Designing a minibinder against a Pollutimonas antitoxin domain

How could a small helical protein hold a surface that mixed basic side chains, acidic side chains, exposed backbone and patches of hydrocarbon? That was the problem posed by this site on the antitoxin Xre/MbcA/ParS-like toxin-binding domain-containing protein from Pollutimonas. All structures and binding effects here were model predictions, not experimental findings.

The target sequence: MDPIERILVVQHGIEAENFTNVAQSMRLSKERVAAILGMGASTLDRKIQTKKLLTTDQSERLVATAKLIGQVQTMVEESGDPKGFDAAQWFATWLDKPLSALGGHKPAEIMNTAEGRELVSKLLSTAQSGAYV

The starting binder: GAEELEKKIEEKIKEVEELIELASPDDKKFGEKQVAGRREMKDKLMEQAKDPEIREDAEKLLKIVLRGVENQDKDLKVDIKEWEEEQQ

Predicted complex (target, then binder):
């Protein structure tokens, strides 16, 4: 999906079922991904069951998460051997890793804001640089 | 500074806690866990802010915590409205 189509989809809202697909790719429960992104798990389940759309804000958080997973995939493709690599699963595991750059806090703790996700993106770029050492 | 950010975070958390009481029972439990985690992060950051060498970094993270509580407040208002409409 190109960037313009992605923007148009977020403005209309995406189907709540897409949340399930992202959680499944990360091999995390819907409850865990909801907690990471700051969404009410029961509200999300009701939207999934009734086939409703996520709000614009909820959709943006989900799309931004997919973009971060894509960043991980691109980094591996550019600098390593991507064969057998699962970017979504790696990202999910990395989100729970305490980082000194975050004062010992986990990236998962700041994923619910755009500012936190921007910092996460920068931290991923730094991790790639360290991987070449 | 960090003390002003701490005050704002706690004020917003109190607002969130009031909204949590209006949420569905399951969303209440979930919201309480989120608040507990945000307080824990805030408390650790306040301790880190005492060290002048890392105070600026701790304050940046405190601003992100505040934004997260503000987002939780906004999310709860939407969730409560949607849940109330479903009960009609």
């Amino acid at each position: 999906m190109d960037p313009i189509e992605r923007i148009l989809v977020v403005q209309h809202g995406i189907e709540a079922e897409n949340f399930t697909n992202v959680a499944q790719s990360m091999r995390l429960s819907k409850e865990r991904v909801a907690a990471i992104l700051g969404m009410g798990a029961s509200t999300l389940d009701r939207k999934i069951q009734t086939k409703k759309l996520l709000t614009t804000d909820q959709s943006e958080r989900l799309v931004a998460t997919a973009k971060l997973i894509g960043q991980v995939q691109t980094m591996v493709e550019e600098s390593g051997d991507p064969k057998g690599f699962d970017a979504a699963q790696w990202f999910a595991t990395w989100l729970d890793k305490p980082l000194s750059a975050l004062g010992g806090h986990k990236p998962a703790e700041i994923m619910n804001t755009a500012e936190g996700r921007e910092l996460v993106s920068k931290l991923l770029s730094t991790a790639q640089s360290g991987a070449y050492v | 500074g960090a003390e002003e950010l701490e005050k704002k975070i706690e004020e917003k958390i109190k607002e969130v806690e009031e909204l949590i009481e209006l949420a569905s029972p399951d969303d209440k439990k979930f919201g309480e866990k989120q608040v507990a985690g945000r307080r824990e992060m805030k408390d650790k950051l306040m301790e880190q802010a005492k060290d002048p060498e890392i105070r600026e970094d701790a304050e940046k993270l405190l601003k992100i915590v505040l934004r997260g509580v503000e987002n939780q407040d906004k999310d709860l208002k939407v969730d409560i409205k949607e849940w109330e409409e479903e009960q009609q």

The binder met the target with its second and third helices. Each mutant was compared with the parent sequence, meaning the best design up to that point.

The first mutant combined G1S, at the binder's amino terminus, with V69L in helix 3. Neither original residue steadily touched the target. Versus the parent sequence, it was probably an equally good binder, and it was set aside. The new residues also stayed clear of the target, which likely explained the tie.

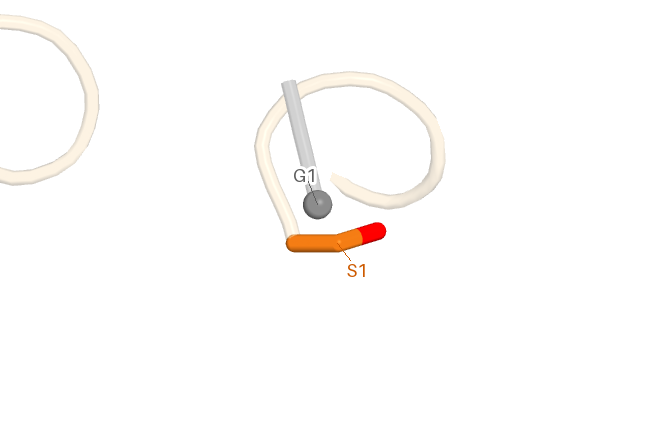
G1S, with no target residue close enough to draw; close-ups show old side chains in gray, new ones in orange and target residues in blue. Only one of the repeated predictions is pictured each time, with dashes for its possible hydrogen bonds; a bond that most other predictions lack is treated as absent in the text.

E82H replaced a helix 3 glutamate that formed a salt bridge with target K47. The binder ended up binding worse in the prediction. Histidine only grazed target T43 and K47, and being mostly neutral, it presumably could not replace the charge pair.

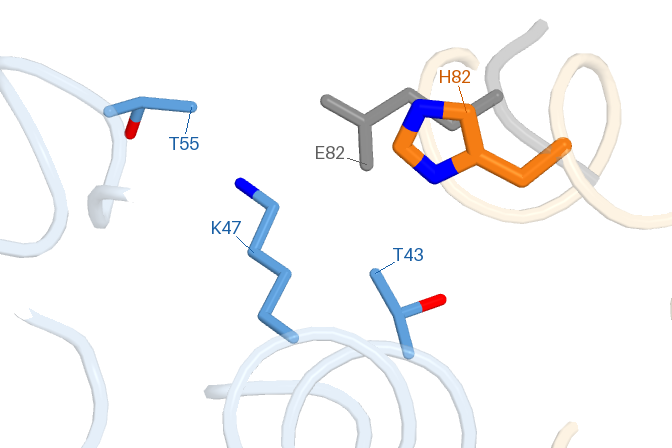
E82H beside target T43, K47 and T55.

R67E reversed a helix 3 charge where arginine lay against target T113 and formed a salt bridge with E115. With this swap, predicted binding improved, and the mutant became the parent sequence. Glutamate kept the T113 contact and hydrogen-bonded to the backbone of target A114, which may have been worth more than an exposed salt bridge.

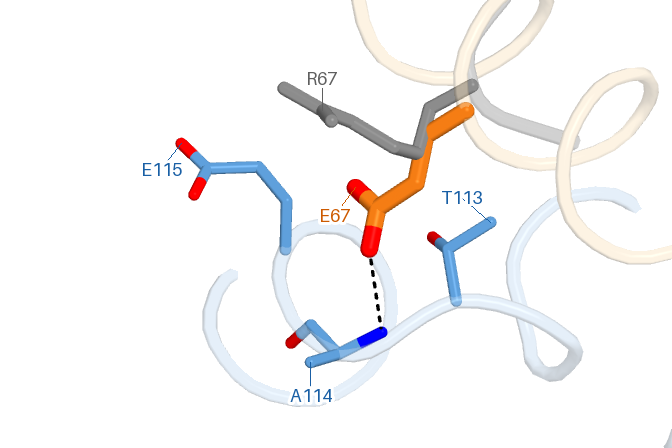
R67E beside target T113, A114 and E115.

L61F enlarged a helix 3 leucine resting on target L102. Its predicted affinity came out far behind the parent's. The ring touched target L102 and L119, but binder F30 lost contact with target A34. Perhaps the added bulk disturbed the fit across the site.

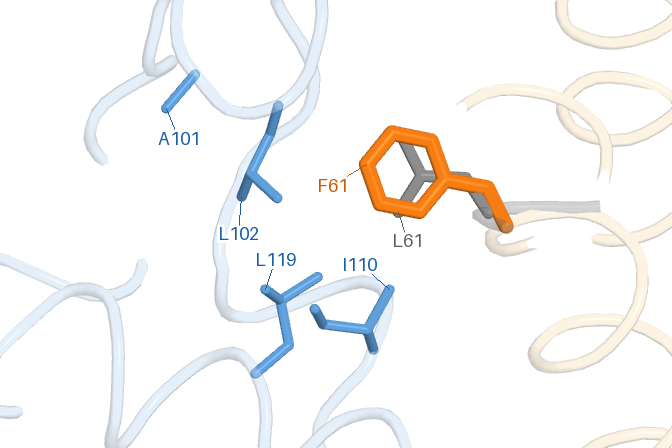
L61F amid target A101, L102, I110 and L119.

Q34F, Q48I and E82D came together. In helix 2, Q34 had brushed target A35, G38 and M39, and Q48 had hydrogen-bonded to the backbone of G103; E82 had paired with target K47. This mutant was probably a much weaker binder than the parent. Aspartate kept the salt bridge, but isoleucine could not make the hydrogen bond, phenylalanine merely skimmed target N112, and the binder shifted. No single swap could be blamed.

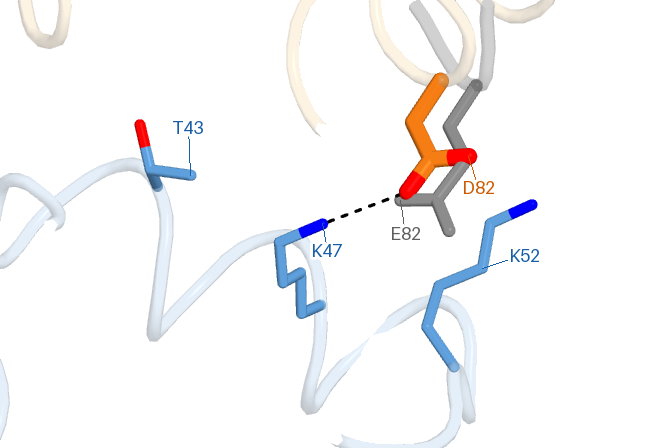
E82D beside target T43, K47 and K52.

E67N shortened and neutralized the glutamate touching target T113 and the A114 backbone. The modelled binder ended up binding worse. Asparagine stayed on T113 but hydrogen-bonded to target E115 instead, suggesting that reach or charge mattered here.

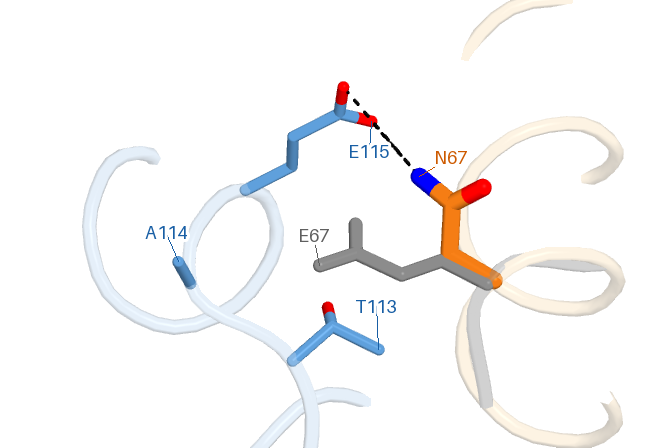
E67N beside target T113, A114 and E115.

K29E reversed a helix 2 charge that had no lasting target contact. Once it was introduced, predicted binding stayed about the same, and the parent was retained. Glutamate found no partner either, so this charge seemed unimportant.

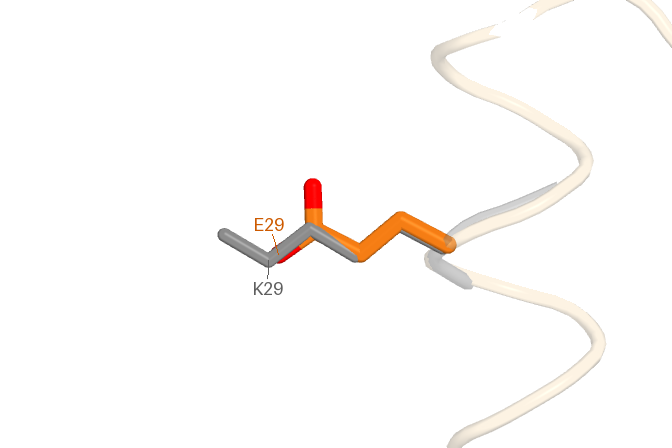
K29E, with no target residue near enough to show.

E67D kept the charge but shortened the side chain that reached target T113 and A114. Its computed affinity came out behind. Aspartate touched T113, missed the backbone bond and sat near the like charge of target E115. Negative charge alone was apparently not enough.

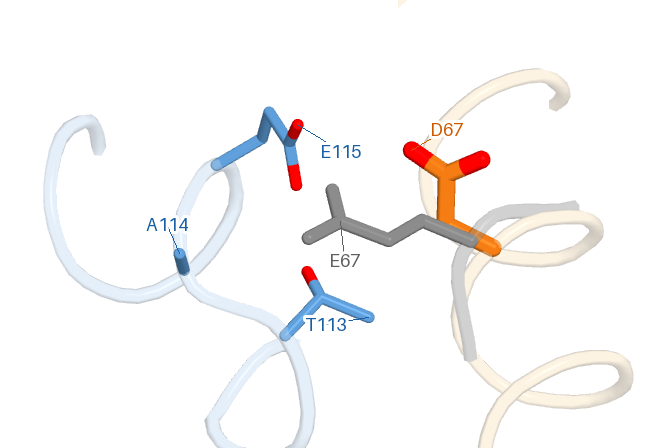
E67D beside target T113, A114 and E115.

The next mutant carried F30I, L45T and E67K. In helix 2, F30 had covered target A34, A35, M39 and G40, while L45 had grazed H105; E67 had met target T113 and A114. Versus the parent, this was probably a far weaker binder. It had no reliable placement on the target. Losing the broad aromatic face was a plausible cause, though the swaps were not separated.

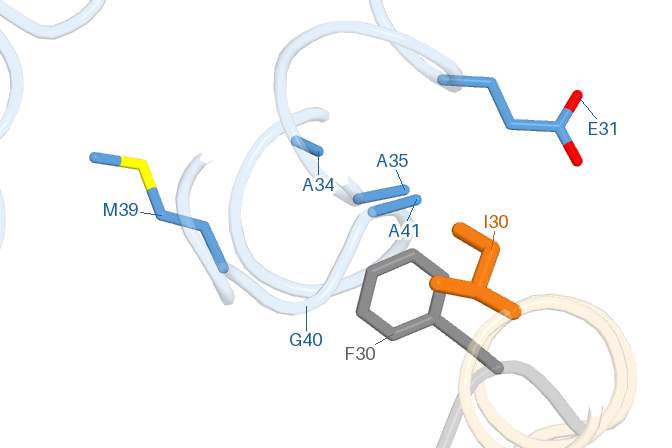
F30I with target E31, A34, A35, M39, G40 and A41.

E82R put a positive charge in place of the partner of target K47. The binder ended up with much worse predicted binding. It could not be positioned with confidence, and repulsion from the lysine was the likely reason.

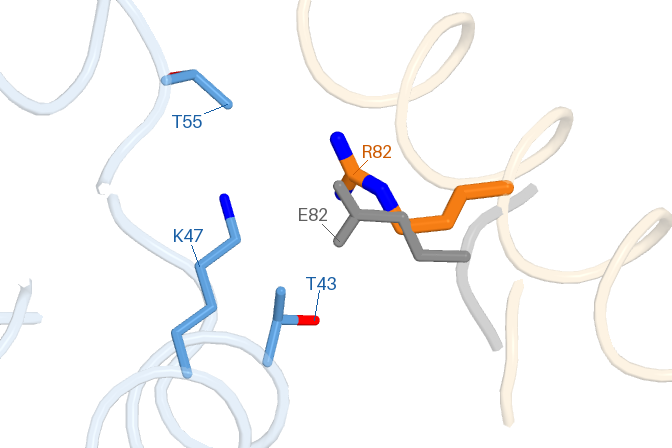
E82R with target T43, K47 and T55.

L45K and I64V changed a leucine lightly touching target H105 and a helix 3 isoleucine seated on target I110, E115 and G116. With both introduced, predicted binding weakened. Valine kept the same neighbors, lysine brushed target L102 and G103, and binder K44 left target H105. Thinner packing or the added charge could have been responsible.

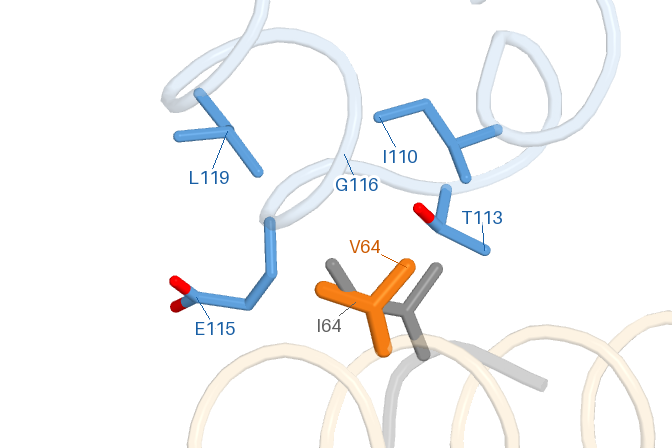
I64V amid target I110, T113, E115, G116 and L119.

E86H removed a glutamate near the end of helix 3 that bridged to target R46 and K52. Its modelled affinity came out behind the parent's. Histidine held no steady contact, and binder W83 slipped off target R46. The acid had probably helped anchor this end of the helix.

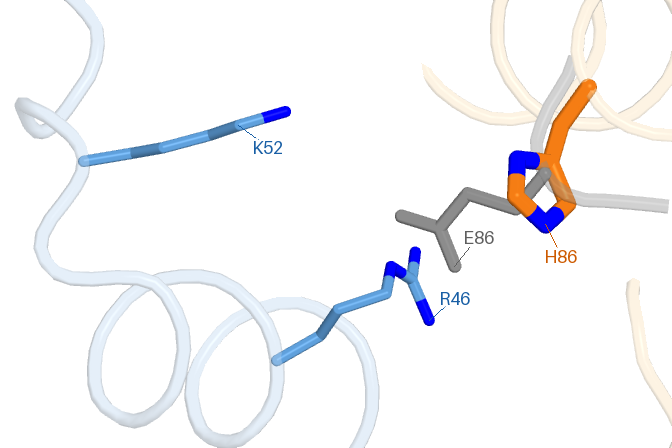
E86H with target R46 and K52.

D27E and M41F both lay in helix 2. D27 had hydrogen-bonded to target T43 and the S42 backbone, and M41 had rested on target H105 and E109. This mutant was probably the stronger binder, and it became the parent sequence. Glutamate kept the S42 bond and lay against target G40, while phenylalanine added target I110 to methionine's contacts. Binder Q48 also gained a hydrogen bond to target H105. Fuller packing may have helped, but neither swap was tested alone.

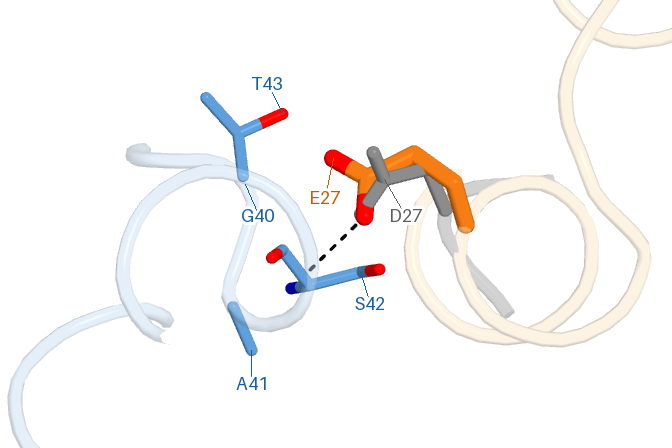
D27E beside target G40, A41, S42 and T43.

E86Q kept the shape but removed the charge that paired with target R46 and K52. The binder ended up binding far worse in the model. Only a hydrogen bond to R46 remained. Both swaps here pointed to a need for negative charge, though the contacts did not explain why glutamine cost so much.

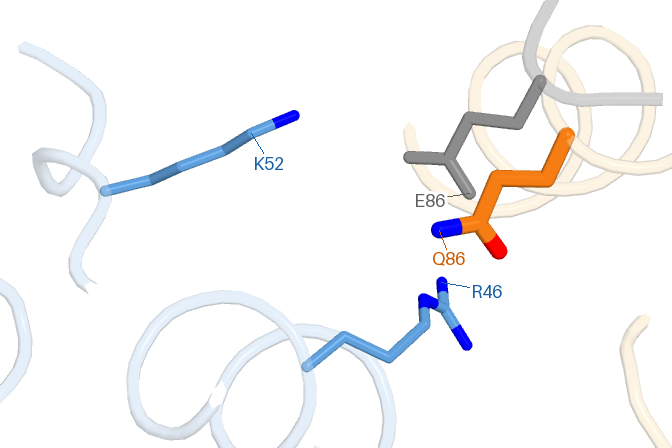
E86Q with target R46 and K52.

K74E and D75A altered neighbors in helix 3. K74 had formed a salt bridge with target D57, while D75 had paired with target R61 but also sat near the like-charged D57. With these swaps, predicted binding weakened sharply. Neither new residue held the target, and binder E86 lost target K52. Giving up both local charge pairs was a likely cause.

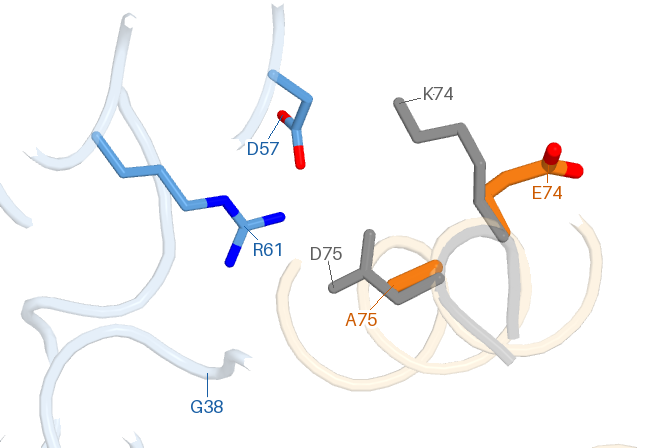
D75A and K74E with target G38, D57 and R61.

D75S changed only the aspartate between target D57 and R61. Its predicted affinity came out even, so the parent stood. Serine just brushed target G38, D57 and R61, and relief from repulsion may have offset the lost salt bridge. This cast suspicion on K74E in the previous mutant, although alanine was never tried alone.

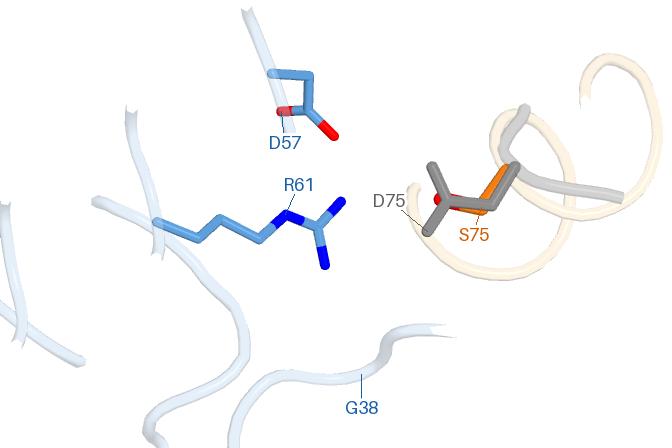
D75S with target G38, D57 and R61.

D75S then returned with I20L and R38H. I20, in helix 1, had no steady target contact; R38, in helix 2, had skimmed target G38 and N112; D75 still paired with target R61. This mutant was probably a stronger binder than the parent, and all three swaps were carried forward. Serine now hydrogen-bonded to R61, histidine grazed N112, and leucine stayed away from the target. Since D75S alone had tied, the gain seemed to need one or both companions, for reasons the contacts left unclear.

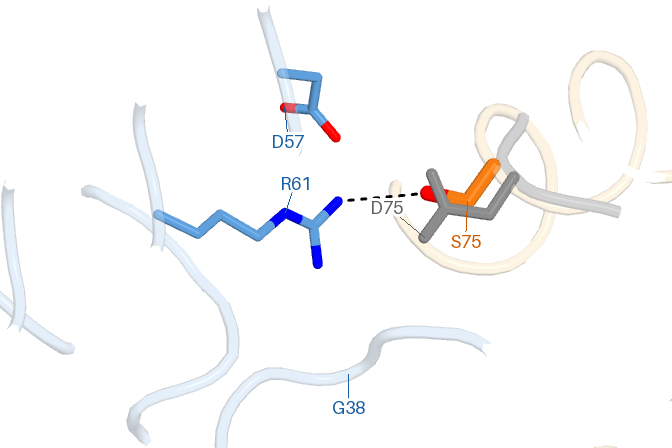
D75S, here in the triple mutant, with target G38, D57 and R61.

F30M and E82A replaced the ring lying across target E31, A34, A35, G40 and A41 and the acid paired with target K47. The binder ended up with far worse predicted binding. No dependable bound arrangement emerged, and either the lost ring or the lost charge might have been responsible.

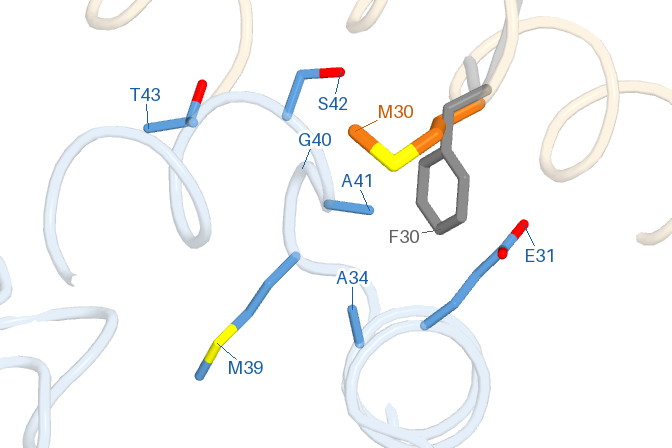
F30M, with the mutant laid onto the parent's pose, beside target E31, A34, M39, G40, A41, S42 and T43.

E27P and F41A changed the glutamate that touched target G40 and hydrogen-bonded to T43, and the ring on target H105, E109 and I110. When they were introduced, predicted binding weakened greatly. The model could not place this mutant reliably. Proline offered no side-chain hydrogen bond and alanine little surface, so either could have contributed.

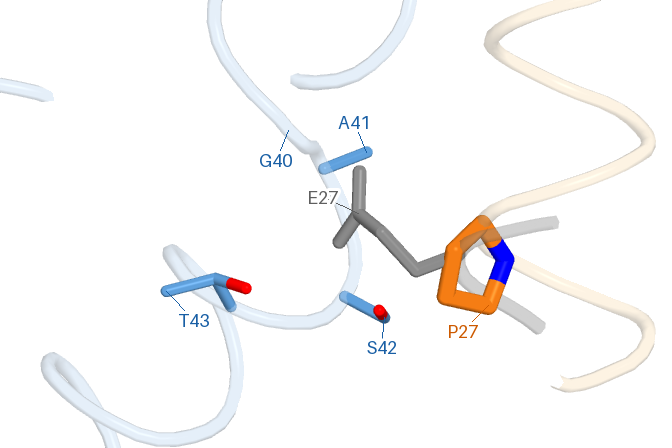
E27P with target G40, A41, S42 and T43.

The best design overall carried I20L, D27E, R38H, M41F, R67E and D75S. It had a confidently modelled interface and was predicted to bind far better than the starting binder.

The final sequence: GAEELEKKIEEKIKEVEELLELASPDEKKFGEKQVAGHREFKDKLMEQAKDPEIREDAEKLLKIVLEGVENQDKSLKVDIKEWEEEQQ

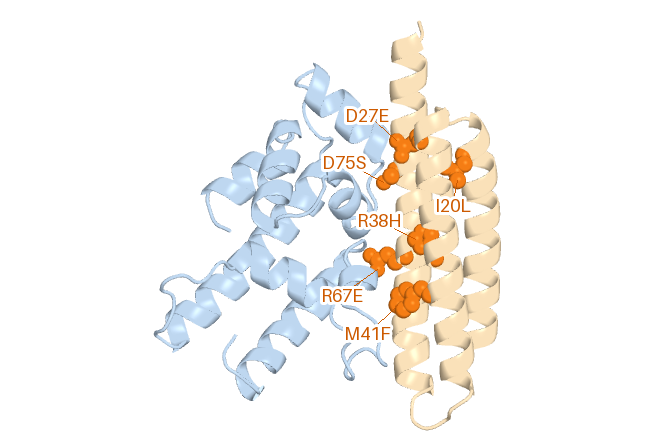
The final complex, with the target pale blue, the binder pale orange and side chains that differ from the start as orange spheres.

So what did this target want? Most clearly, the predictions favored acids at binder positions 82 and 86, facing target K47 and the R46 and K52 pair. At 67 they preferred glutamate to arginine, asparagine or aspartate, though its backbone hydrogen bond was gone from the final model and could not be the whole explanation. At 61 they favored leucine against target L102.

On evidence from combined swaps, they also favored phenylalanine at 30 over target A34 and A35, phenylalanine at 41 and isoleucine at 64 around target I110, and lysine at 74. Polar side chains suited the exposed backbone, with E27 near target T43 and Q48 at target G103, while serine sufficed at 75 beside target R61. The changes to avoid, by these predictions, were neutralizing the acids at 82 and 86, putting a positive charge at 82, crowding position 61 and, less certainly, removing either aromatic ring.